# Designing a minibinder against toxin HicA

The target is toxin HicA: MTRRQKLIEKAMNNPAGIRFKELCLLAEHMGFQKRGGKGSHVVYERDGVEEILTFQDHKGMAKPYQVKQMLAVIEKYRLGERE

The starting minibinder is: MSEEELYEIASDALEFFLEKLERRFPGDEEKYLSLGSRFAIDLFGYVRKALKENPDASLEEVLEQIRRILRRYPEVVPEEEIEAVLRRLEREFQ

Folding the sequences together gives this model.
């Protein structure tokens, strides 16, 4: 099981236990690029994906609904199924 | 405008919108997932289209399109506040 797959499983099992930087890393592993983030939000965008993802750093932790949103996008577009 | 500049101004616009969204609907995750997500899709949809069809768009043209998108969301950015958002975007860009 890859590090990427382990992170997905961790996020699925415990969205509230995902650190902000882990969520950002997951998005980057899925091919998302950071498109800004001067303020309280970082913005991620990926060619071929309609959704625009915004993540907040809440004392080092990701907000659970943003983790769930990332997971839903992974499933919708079948991201990361090929290496 | 370059691809990098266009993405930067769009990201700033999204941040300003989310600031106003949080002020109007504090802690409301449903509003982020609905209005916030919809605005982001509208905005970055425009950016992707511009990169393909109008790669030489001026700042004035980009700000005008951002104005049109903002007008779709009066619950978050009232009409009287739109010009202030655009001026802030222009200052940050320059």
């Amino acid at each position: 099981m890859t590090r990427r797959q382990k992170l997905i499983e961790k996020a699925m099992n415990n969205p509230a236990g995902i650190r902000f930087k882990e969520l950002c890393l997951l998005a980057e592993h899925m091919g998302f690029q950071k498109r800004g983030g001067k303020g309280s939000h970082v913005v991620y965008e990926r060619d071929g994906v309609e959704e625009i993802l915004t993540f907040q750093d809440h004392k080092g932790m990701a907000k659970p609904y943003q983790v769930k949103q990332m997971l839903a996008v992974i499933e919708k577009y079948r991201l990361g199924e090929r290496e | 405008m370059s691809e990098e500049e266009l993405y930067e101004i769009a990201s700033d616009a999204l941040e300003f919108f989310l600031e106003k969204l949080e002020r109007r609907f504090p802690g409301d995750e449903e509003k982020y997932l609905s209005l916030g997500s919809r605005f982001a899709i509208d905005l970055f949809g425009y950016v992707r289209k511009a990169l393909k069809e109008n790669p030489d768009a001026s700042l004035e043209e980009v700000l005008e399109q951002i104005r049109r998108i903002l007008r779709r969301y009066p619950e978050v950015v009232p009409e009287e506040e739109i010009e202030a958002v655009l001026r802030r975007l222009e200052r940050e860009f320059q």

All structures and outcomes described here are computed predictions, plausible but not checked by measurement.

## Helix 1 against the strands, helix 2 against the target helix

Under Ser11Ala, binding to the target is predicted to be better. Ser11, in binder helix 1, hydrogen bonds to the backbone of target Arg35. Alanine gives up that bond and rests against target Val43, while binder Arg48 loses its packing against target Glu45. A small nonpolar group seems to suit the valine better than a hydroxyl does. This mutant becomes the incumbent, the best design so far and the basis for further mutations.

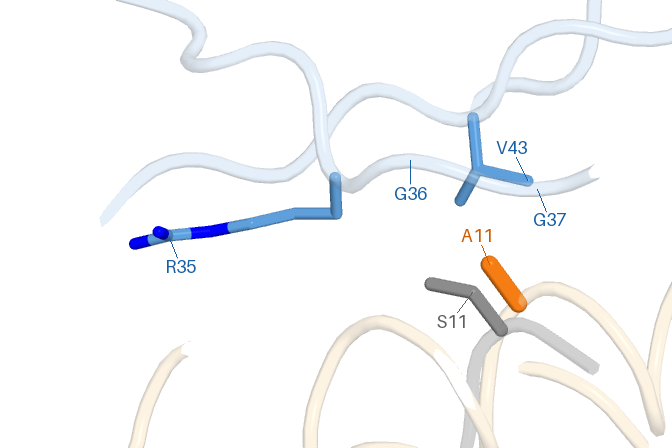
Ser11Ala, with the old side chain in gray, the new one in orange, and target Arg35, Gly36, Gly37 and Val43 in blue. These views use one predicted model apiece and draw its polar contacts as dashes; only those that persist from model to model count as bonds in the text.

With Leu33Met, predicted binding is about unchanged relative to the incumbent. Leu33, in binder helix 2, lies against Tyr65 and Gln69 of a target helix. Methionine keeps only Gln69, while binder Arg48 regains its packing against target Glu45. The loss and gain may offset each other, and leucine stays.

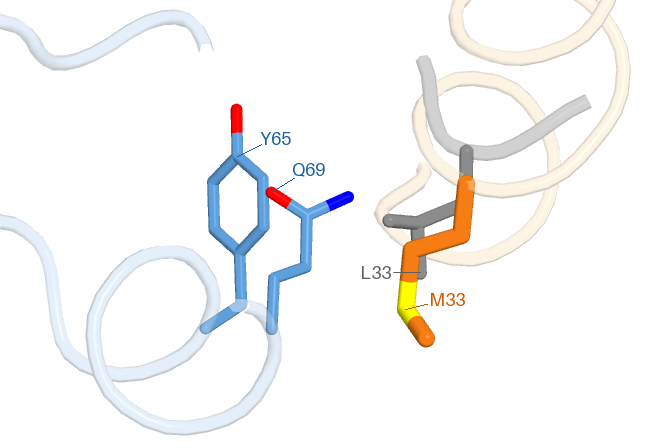
Leu33Met beside target Tyr65 and Gln69.

The Glu8Ile mutant is expected to bind less strongly than the incumbent. Binder Glu8 only grazes target Lys38 in the incumbent, and isoleucine finds no lasting partner. Opposite charges attract even without close packing, which may be why glutamate is worth keeping.

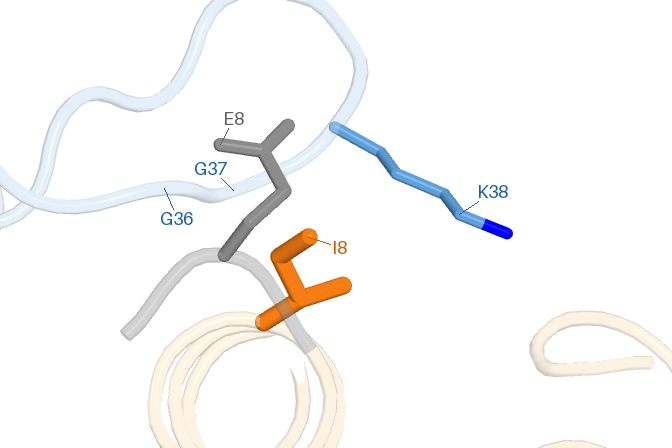
Glu8Ile near target Gly36, Gly37 and Lys38.

Under Glu29Asp, modelled binding is worse. In binder helix 2, both side chains lie against target Tyr65, so the contacts do not explain the difference. Aspartate keeps the charge but is one methylene shorter, which suggests that reach matters.

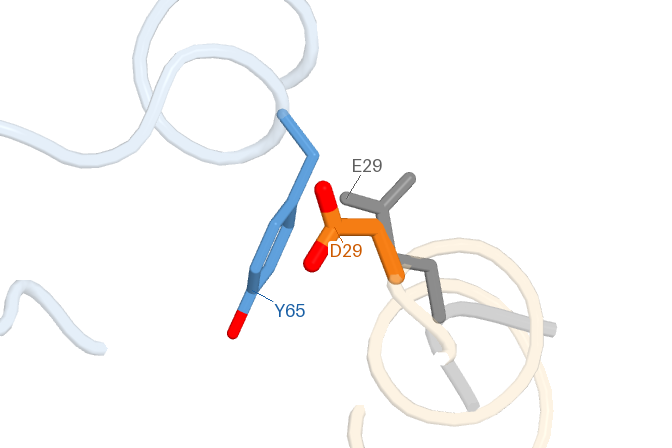
Glu29Asp beside target Tyr65.

## The face of the target's strands

With Ala40Trp, predicted binding deteriorates sharply. Ala40, in binder helix 2, sits against target Ile52, whereas the tryptophan mutant cannot be placed on the target with confidence. The likely reason is that the helix passes too close to the strand to admit a large ring system.

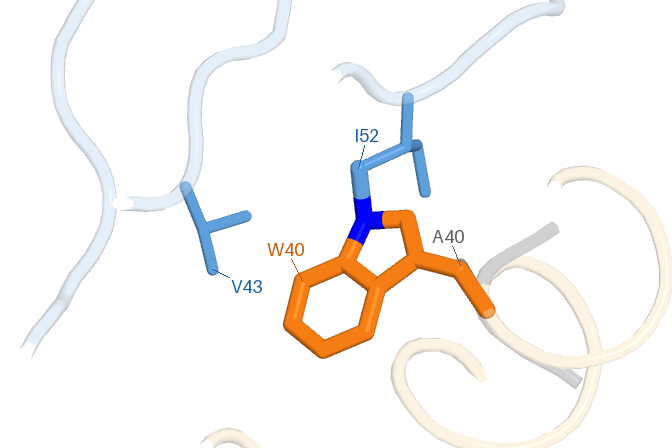
Ala40Trp with target Val43 and Ile52.

The Ala11Glu mutant is computed to bind far less strongly than the incumbent. Binder Ala11 touches target Val43, but with glutamate no reliable arrangement of the complex emerges. A longer, charged side chain probably lacks both room and water at a spot that suits a methyl group.

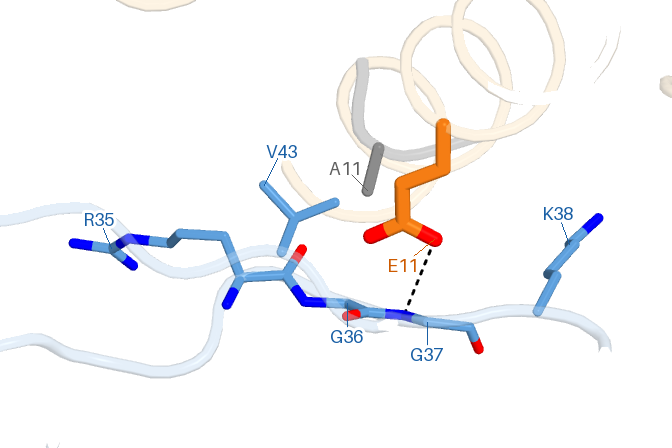
Ala11Glu with target Arg35 through Lys38 and Val43.

Under Leu14Tyr, binding is predicted to be much worse. Leu14, in binder helix 1, spans target Val43 and Thr54, and tyrosine retains only Thr54. The damage spreads: binder Leu18 leaves target His41 and Thr54, and binder Ala40 leaves target Ile52. A new salt bridge from binder Glu29 to target Lys68 does not make up for this. The larger, stiffer ring seems to prop its neighbours away from the strands.

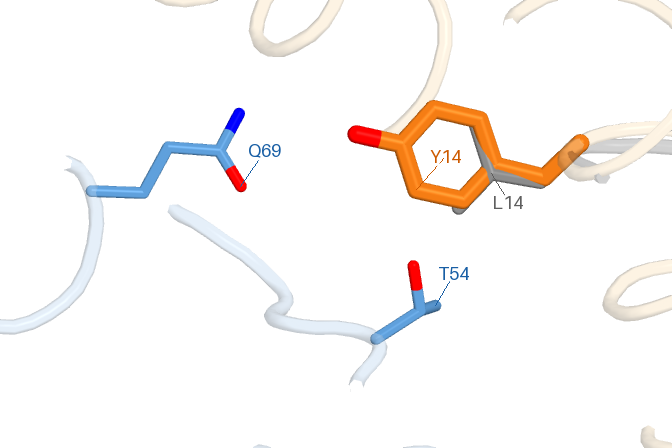
Leu14Tyr with target Thr54 and Gln69, the old binder superimposed on the new pose.

With Leu18Ser, modelled binding deteriorates. Binder Leu18, one turn along from Leu14, covers target His41 and Thr54, while serine makes no persistent contact. Binder Leu14 also loses target Val43, and binder Arg48 loses its hydrogen bonds to the backbone of target Arg46 and Val49. Leucine's nonpolar bulk may help seat the binder as a whole.

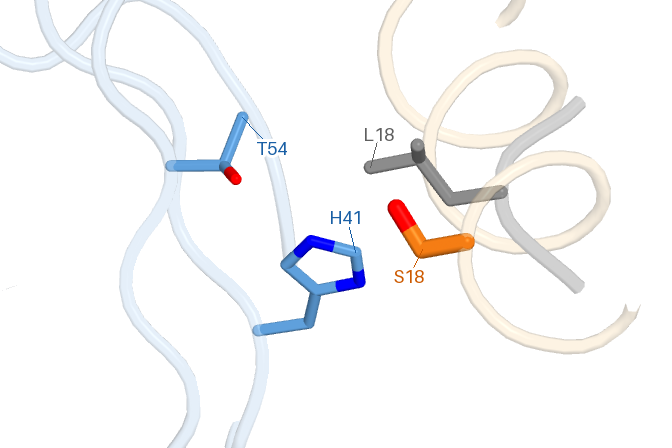
Leu18Ser beside target His41 and Thr54.

## Helix 2, from target Tyr65 to the loop around target Glu50

The Glu29Leu mutant is expected to bind far more weakly than the incumbent. Binder Glu29 rests on target Tyr65, and leucine might seem a fair partner for an aromatic ring, yet the mutant has no dependable placement. Taken with the aspartate result, this suggests that both the length and the acidic end of glutamate matter.

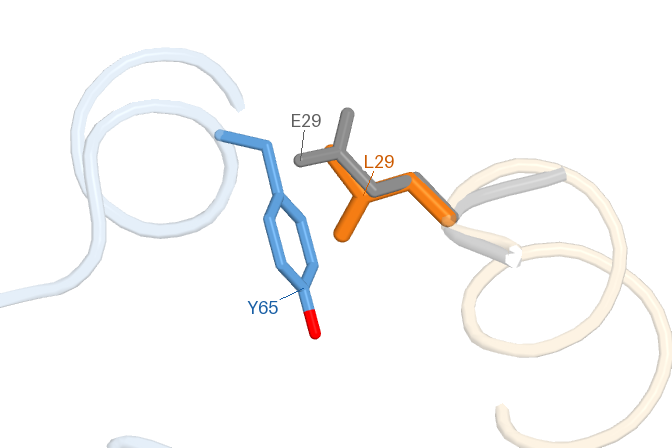
Glu29Leu with target Tyr65, the mutant superimposed on the earlier design's pose.

Under Ile41Asn, predicted binding is worse. Binder Ile41 leans on Glu50 in a target loop, whereas asparagine only brushes target Glu50 and Ile52. Binder Tyr7 gains a hydrogen bond to target Glu45, but binder Leu14 loses target Val43. Even a charged residue such as glutamate offers carbon atoms to pack against, and isoleucine probably covers them better than a polar amide does.

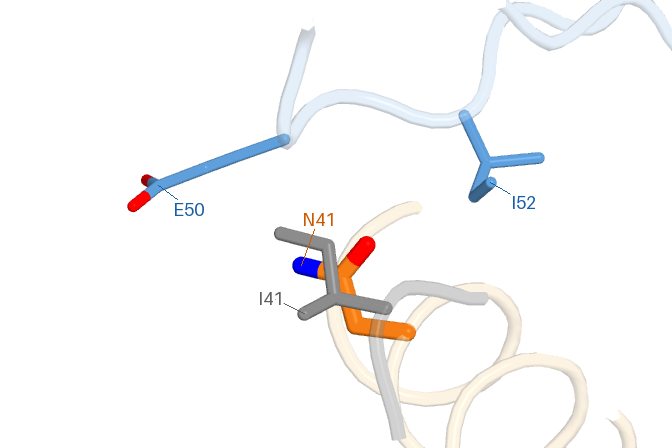
Ile41Asn beside target Glu50 and Ile52.

With Ile41Ala, computed binding again declines relative to the incumbent. The packing against target Glu50 disappears, leaving only a faint touch on target Ile52. Since alanine adds no polar group, lost packing is a plausible cause for both this result and the previous one.

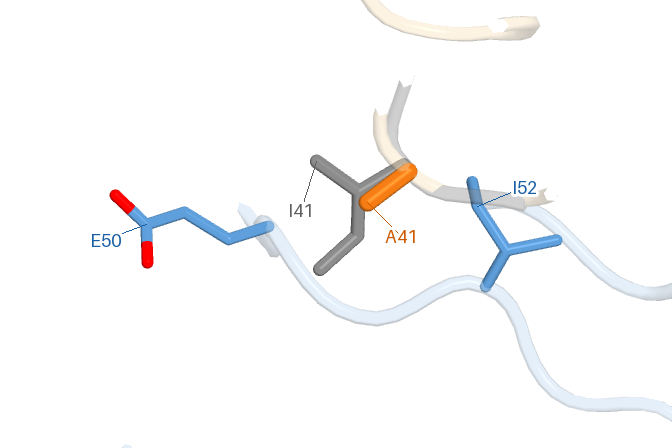
Ile41Ala beside target Glu50 and Ile52.

The Ala40Phe mutant is predicted to bind far less strongly than the incumbent. Where alanine fits against target Ile52, phenylalanine leaves the binder's position uncertain, so no new contacts can be trusted. Two aromatic replacements now point to the same inference, that binder position 40 has little room to spare.

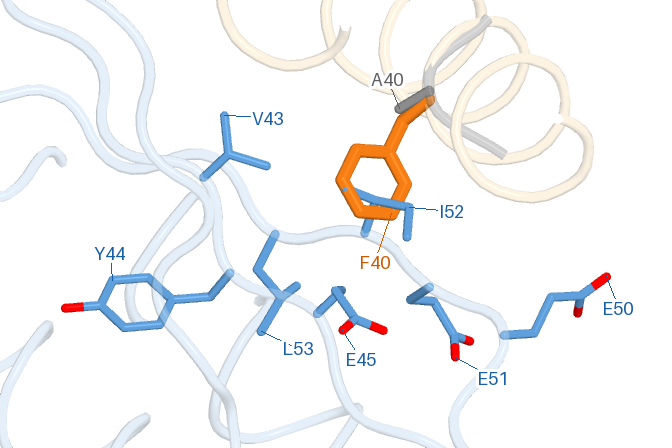
Ala40Phe superimposed on the earlier design's pose, with target residues including Val43, Glu45, Glu50 and Ile52.

Under Phe44Ile, modelled binding is much worse. Binder Phe44 bridges target Val43 and Ile52, while isoleucine reaches only Ile52, and the binder shifts. Binder Leu14, Leu18 and Ala40 lose their packing against target Val43, Thr54 and Ile52, respectively. Binder Tyr7 gains a hydrogen bond to target Glu45 and binder Glu8 settles against target Lys38, but these do not compensate. Being hydrophobic is apparently not enough here, and the breadth of the ring seems to hold the surrounding contacts in register.

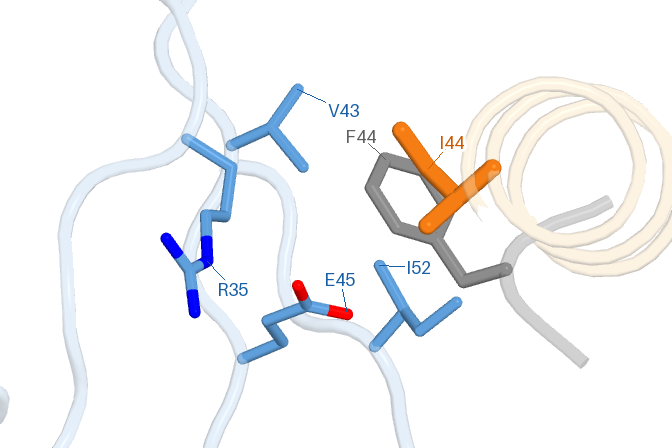
Phe44Ile with target Arg35, Val43, Glu45 and Ile52.

## Helix 1 along target Arg35 to Val43

With Glu3Lys, predicted binding stays about the same. Binder Glu3 has only marginal contact with target Arg35, and lysine brings a like charge near that arginine. Repulsion would be a reasonable guess, but flexible side chains at the rim can probably move apart and be screened by water. The incumbent keeps glutamate.

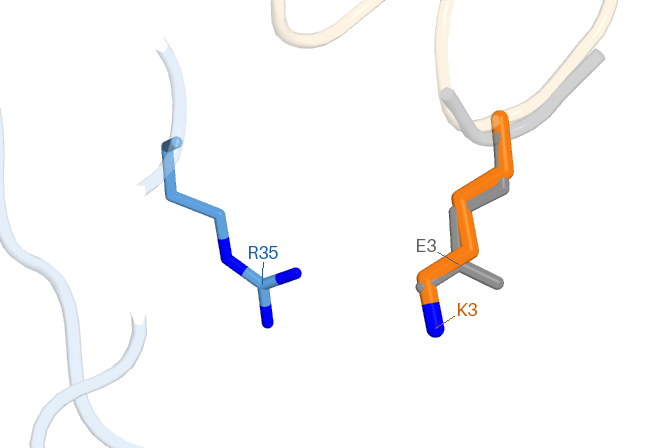
Glu3Lys near target Arg35.

The Glu15Phe mutant is expected to bind more strongly than the incumbent. Binder Glu15 touches target His41 and hydrogen bonds to it. Phenylalanine gives up the bond but spreads across target Gly36, Gly37, Lys38, His41, Val42 and Val43. Glycines have no side chain and leave their backbone exposed, so this stretch probably offers a shelf on which a flat ring can lie.

The neighbours adjust as well. Binder Phe16 now meets target Lys38 and binder Arg48 packs against target Glu45, while binder Leu14 loses target Thr54 and binder Leu18 loses target His41. The mutant becomes the incumbent, carrying Ala11 and Phe15.

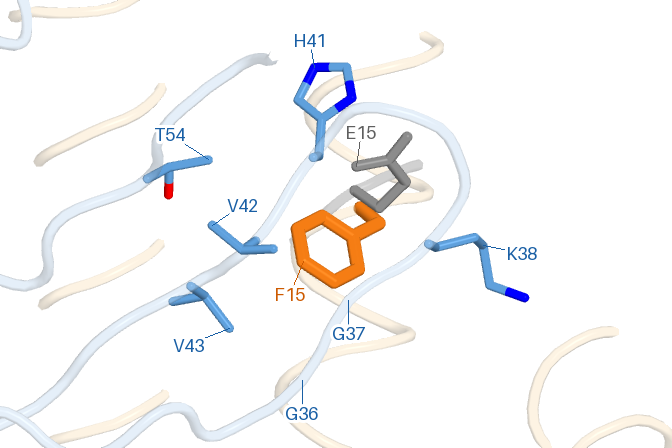
Glu15Phe with target Gly36, Gly37, Lys38, His41, Val42, Val43 and Thr54.

Under Ala11Lys, computed binding is far worse. In the new incumbent, binder Ala11 lightly touches target Arg35, Gly36 and Val43. Lysine presses on target Gly36 and Gly37 and hydrogen bonds to the Gly37 backbone. Binder Ser37 also gains a hydrogen bond to target Gln69, and binder Ile41 reaches target Glu51. However, binder Phe15 loses target Gly36, and binder Phe44 loses target Arg35. Long side chains of either charge fare badly at position 11, so crowding or the burial of charge probably outweighs the added contacts.

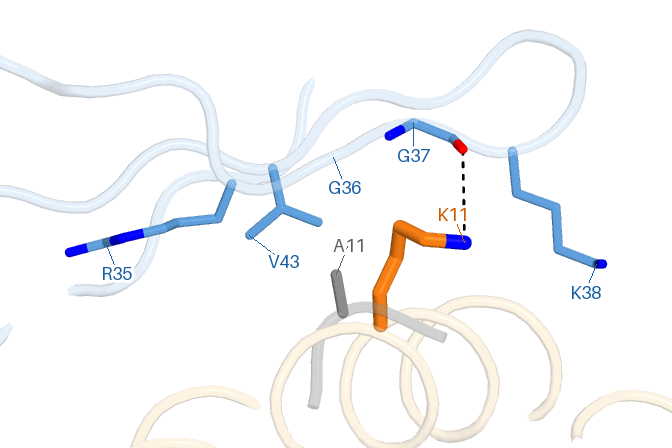
Ala11Lys with target Arg35 through Lys38 and Val43.

## Helix 2 beside target Glu50 to Ile52

With Ile41Phe, predicted binding deteriorates relative to the incumbent. Both side chains lie against target Glu50, and the contacts offer no explanation. As asparagine, alanine and phenylalanine all fall short, the site may prefer the intermediate size and branched, nonpolar shape of isoleucine.

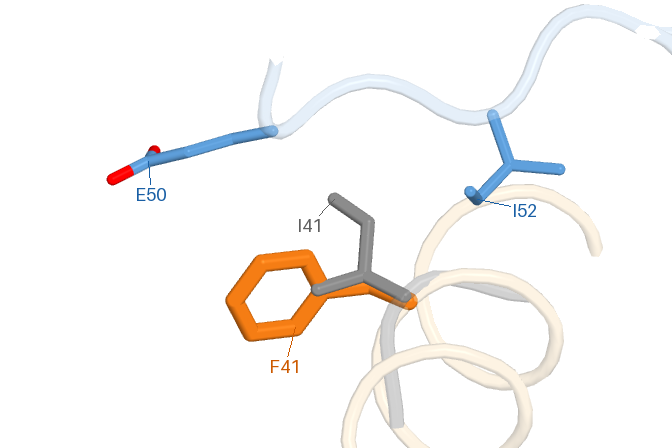
Ile41Phe beside target Glu50 and Ile52.

The Ser37Gln mutant is predicted to bind more strongly than the incumbent. Binder Ser37 scarcely reaches target Gln69, whereas glutamine lies along target Glu51 and hydrogen bonds to the backbone of target Ile52. The extra length apparently delivers an amide to a backbone group beyond the reach of serine. This mutation is kept.

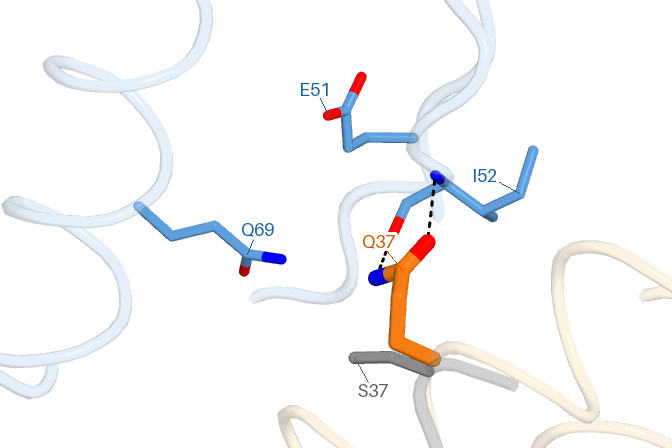
Ser37Gln with target Glu51, Ile52 and Gln69.

## The whole interface

The best design overall is Ser11Ala + Glu15Phe + Ser37Gln. It is predicted to bind far better than the starting design, and its interface is modelled with confidence.

Its sequence is: MSEEELYEIAADALFFFLEKLERRFPGDEEKYLSLGQRFAIDLFGYVRKALKENPDASLEEVLEQIRRILRRYPEVVPEEEIEAVLRRLEREFQ

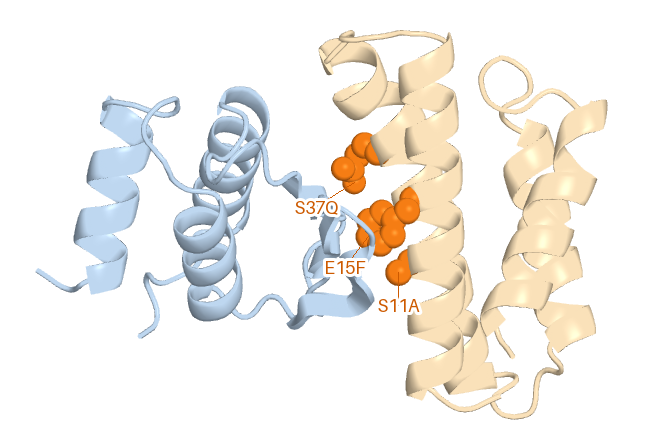
The final complex, with the target in pale blue, the binder in pale orange, and the side chains from Ser11Ala + Glu15Phe + Ser37Gln as orange spheres.

The predictions favor a binder that covers HicA's strands and the adjoining loop with closely fitted nonpolar side chains. On helix 1, that means an aromatic ring at position 15 over the target's glycine stretch, and leucines at 14 and 18 against target Val43 and Thr54. On helix 2, it means phenylalanine at 44 across target Val43 and Ile52, and isoleucine at 41 against target Glu50. Among these larger residues, binder positions 11 and 40 do best as alanine.

Around this core, the predictions favor glutamine at binder position 37, long enough to reach the target backbone, and glutamate at 8 and 29. The final model also has salt bridges from binder Asp12 and Glu92 to target Lys38, and from binder Arg48 to target Glu45, though no mutant tests them directly. Binder positions 3 and 33 each tolerate the one replacement tried.

The binder changes to avoid, by these predictions, are long charged residues at 11, aromatic bulk at 14 or 40, a smaller side chain at 18 or 44, a marked change of size or polarity at 41, and a nonpolar residue in place of glutamate at 8 or 29.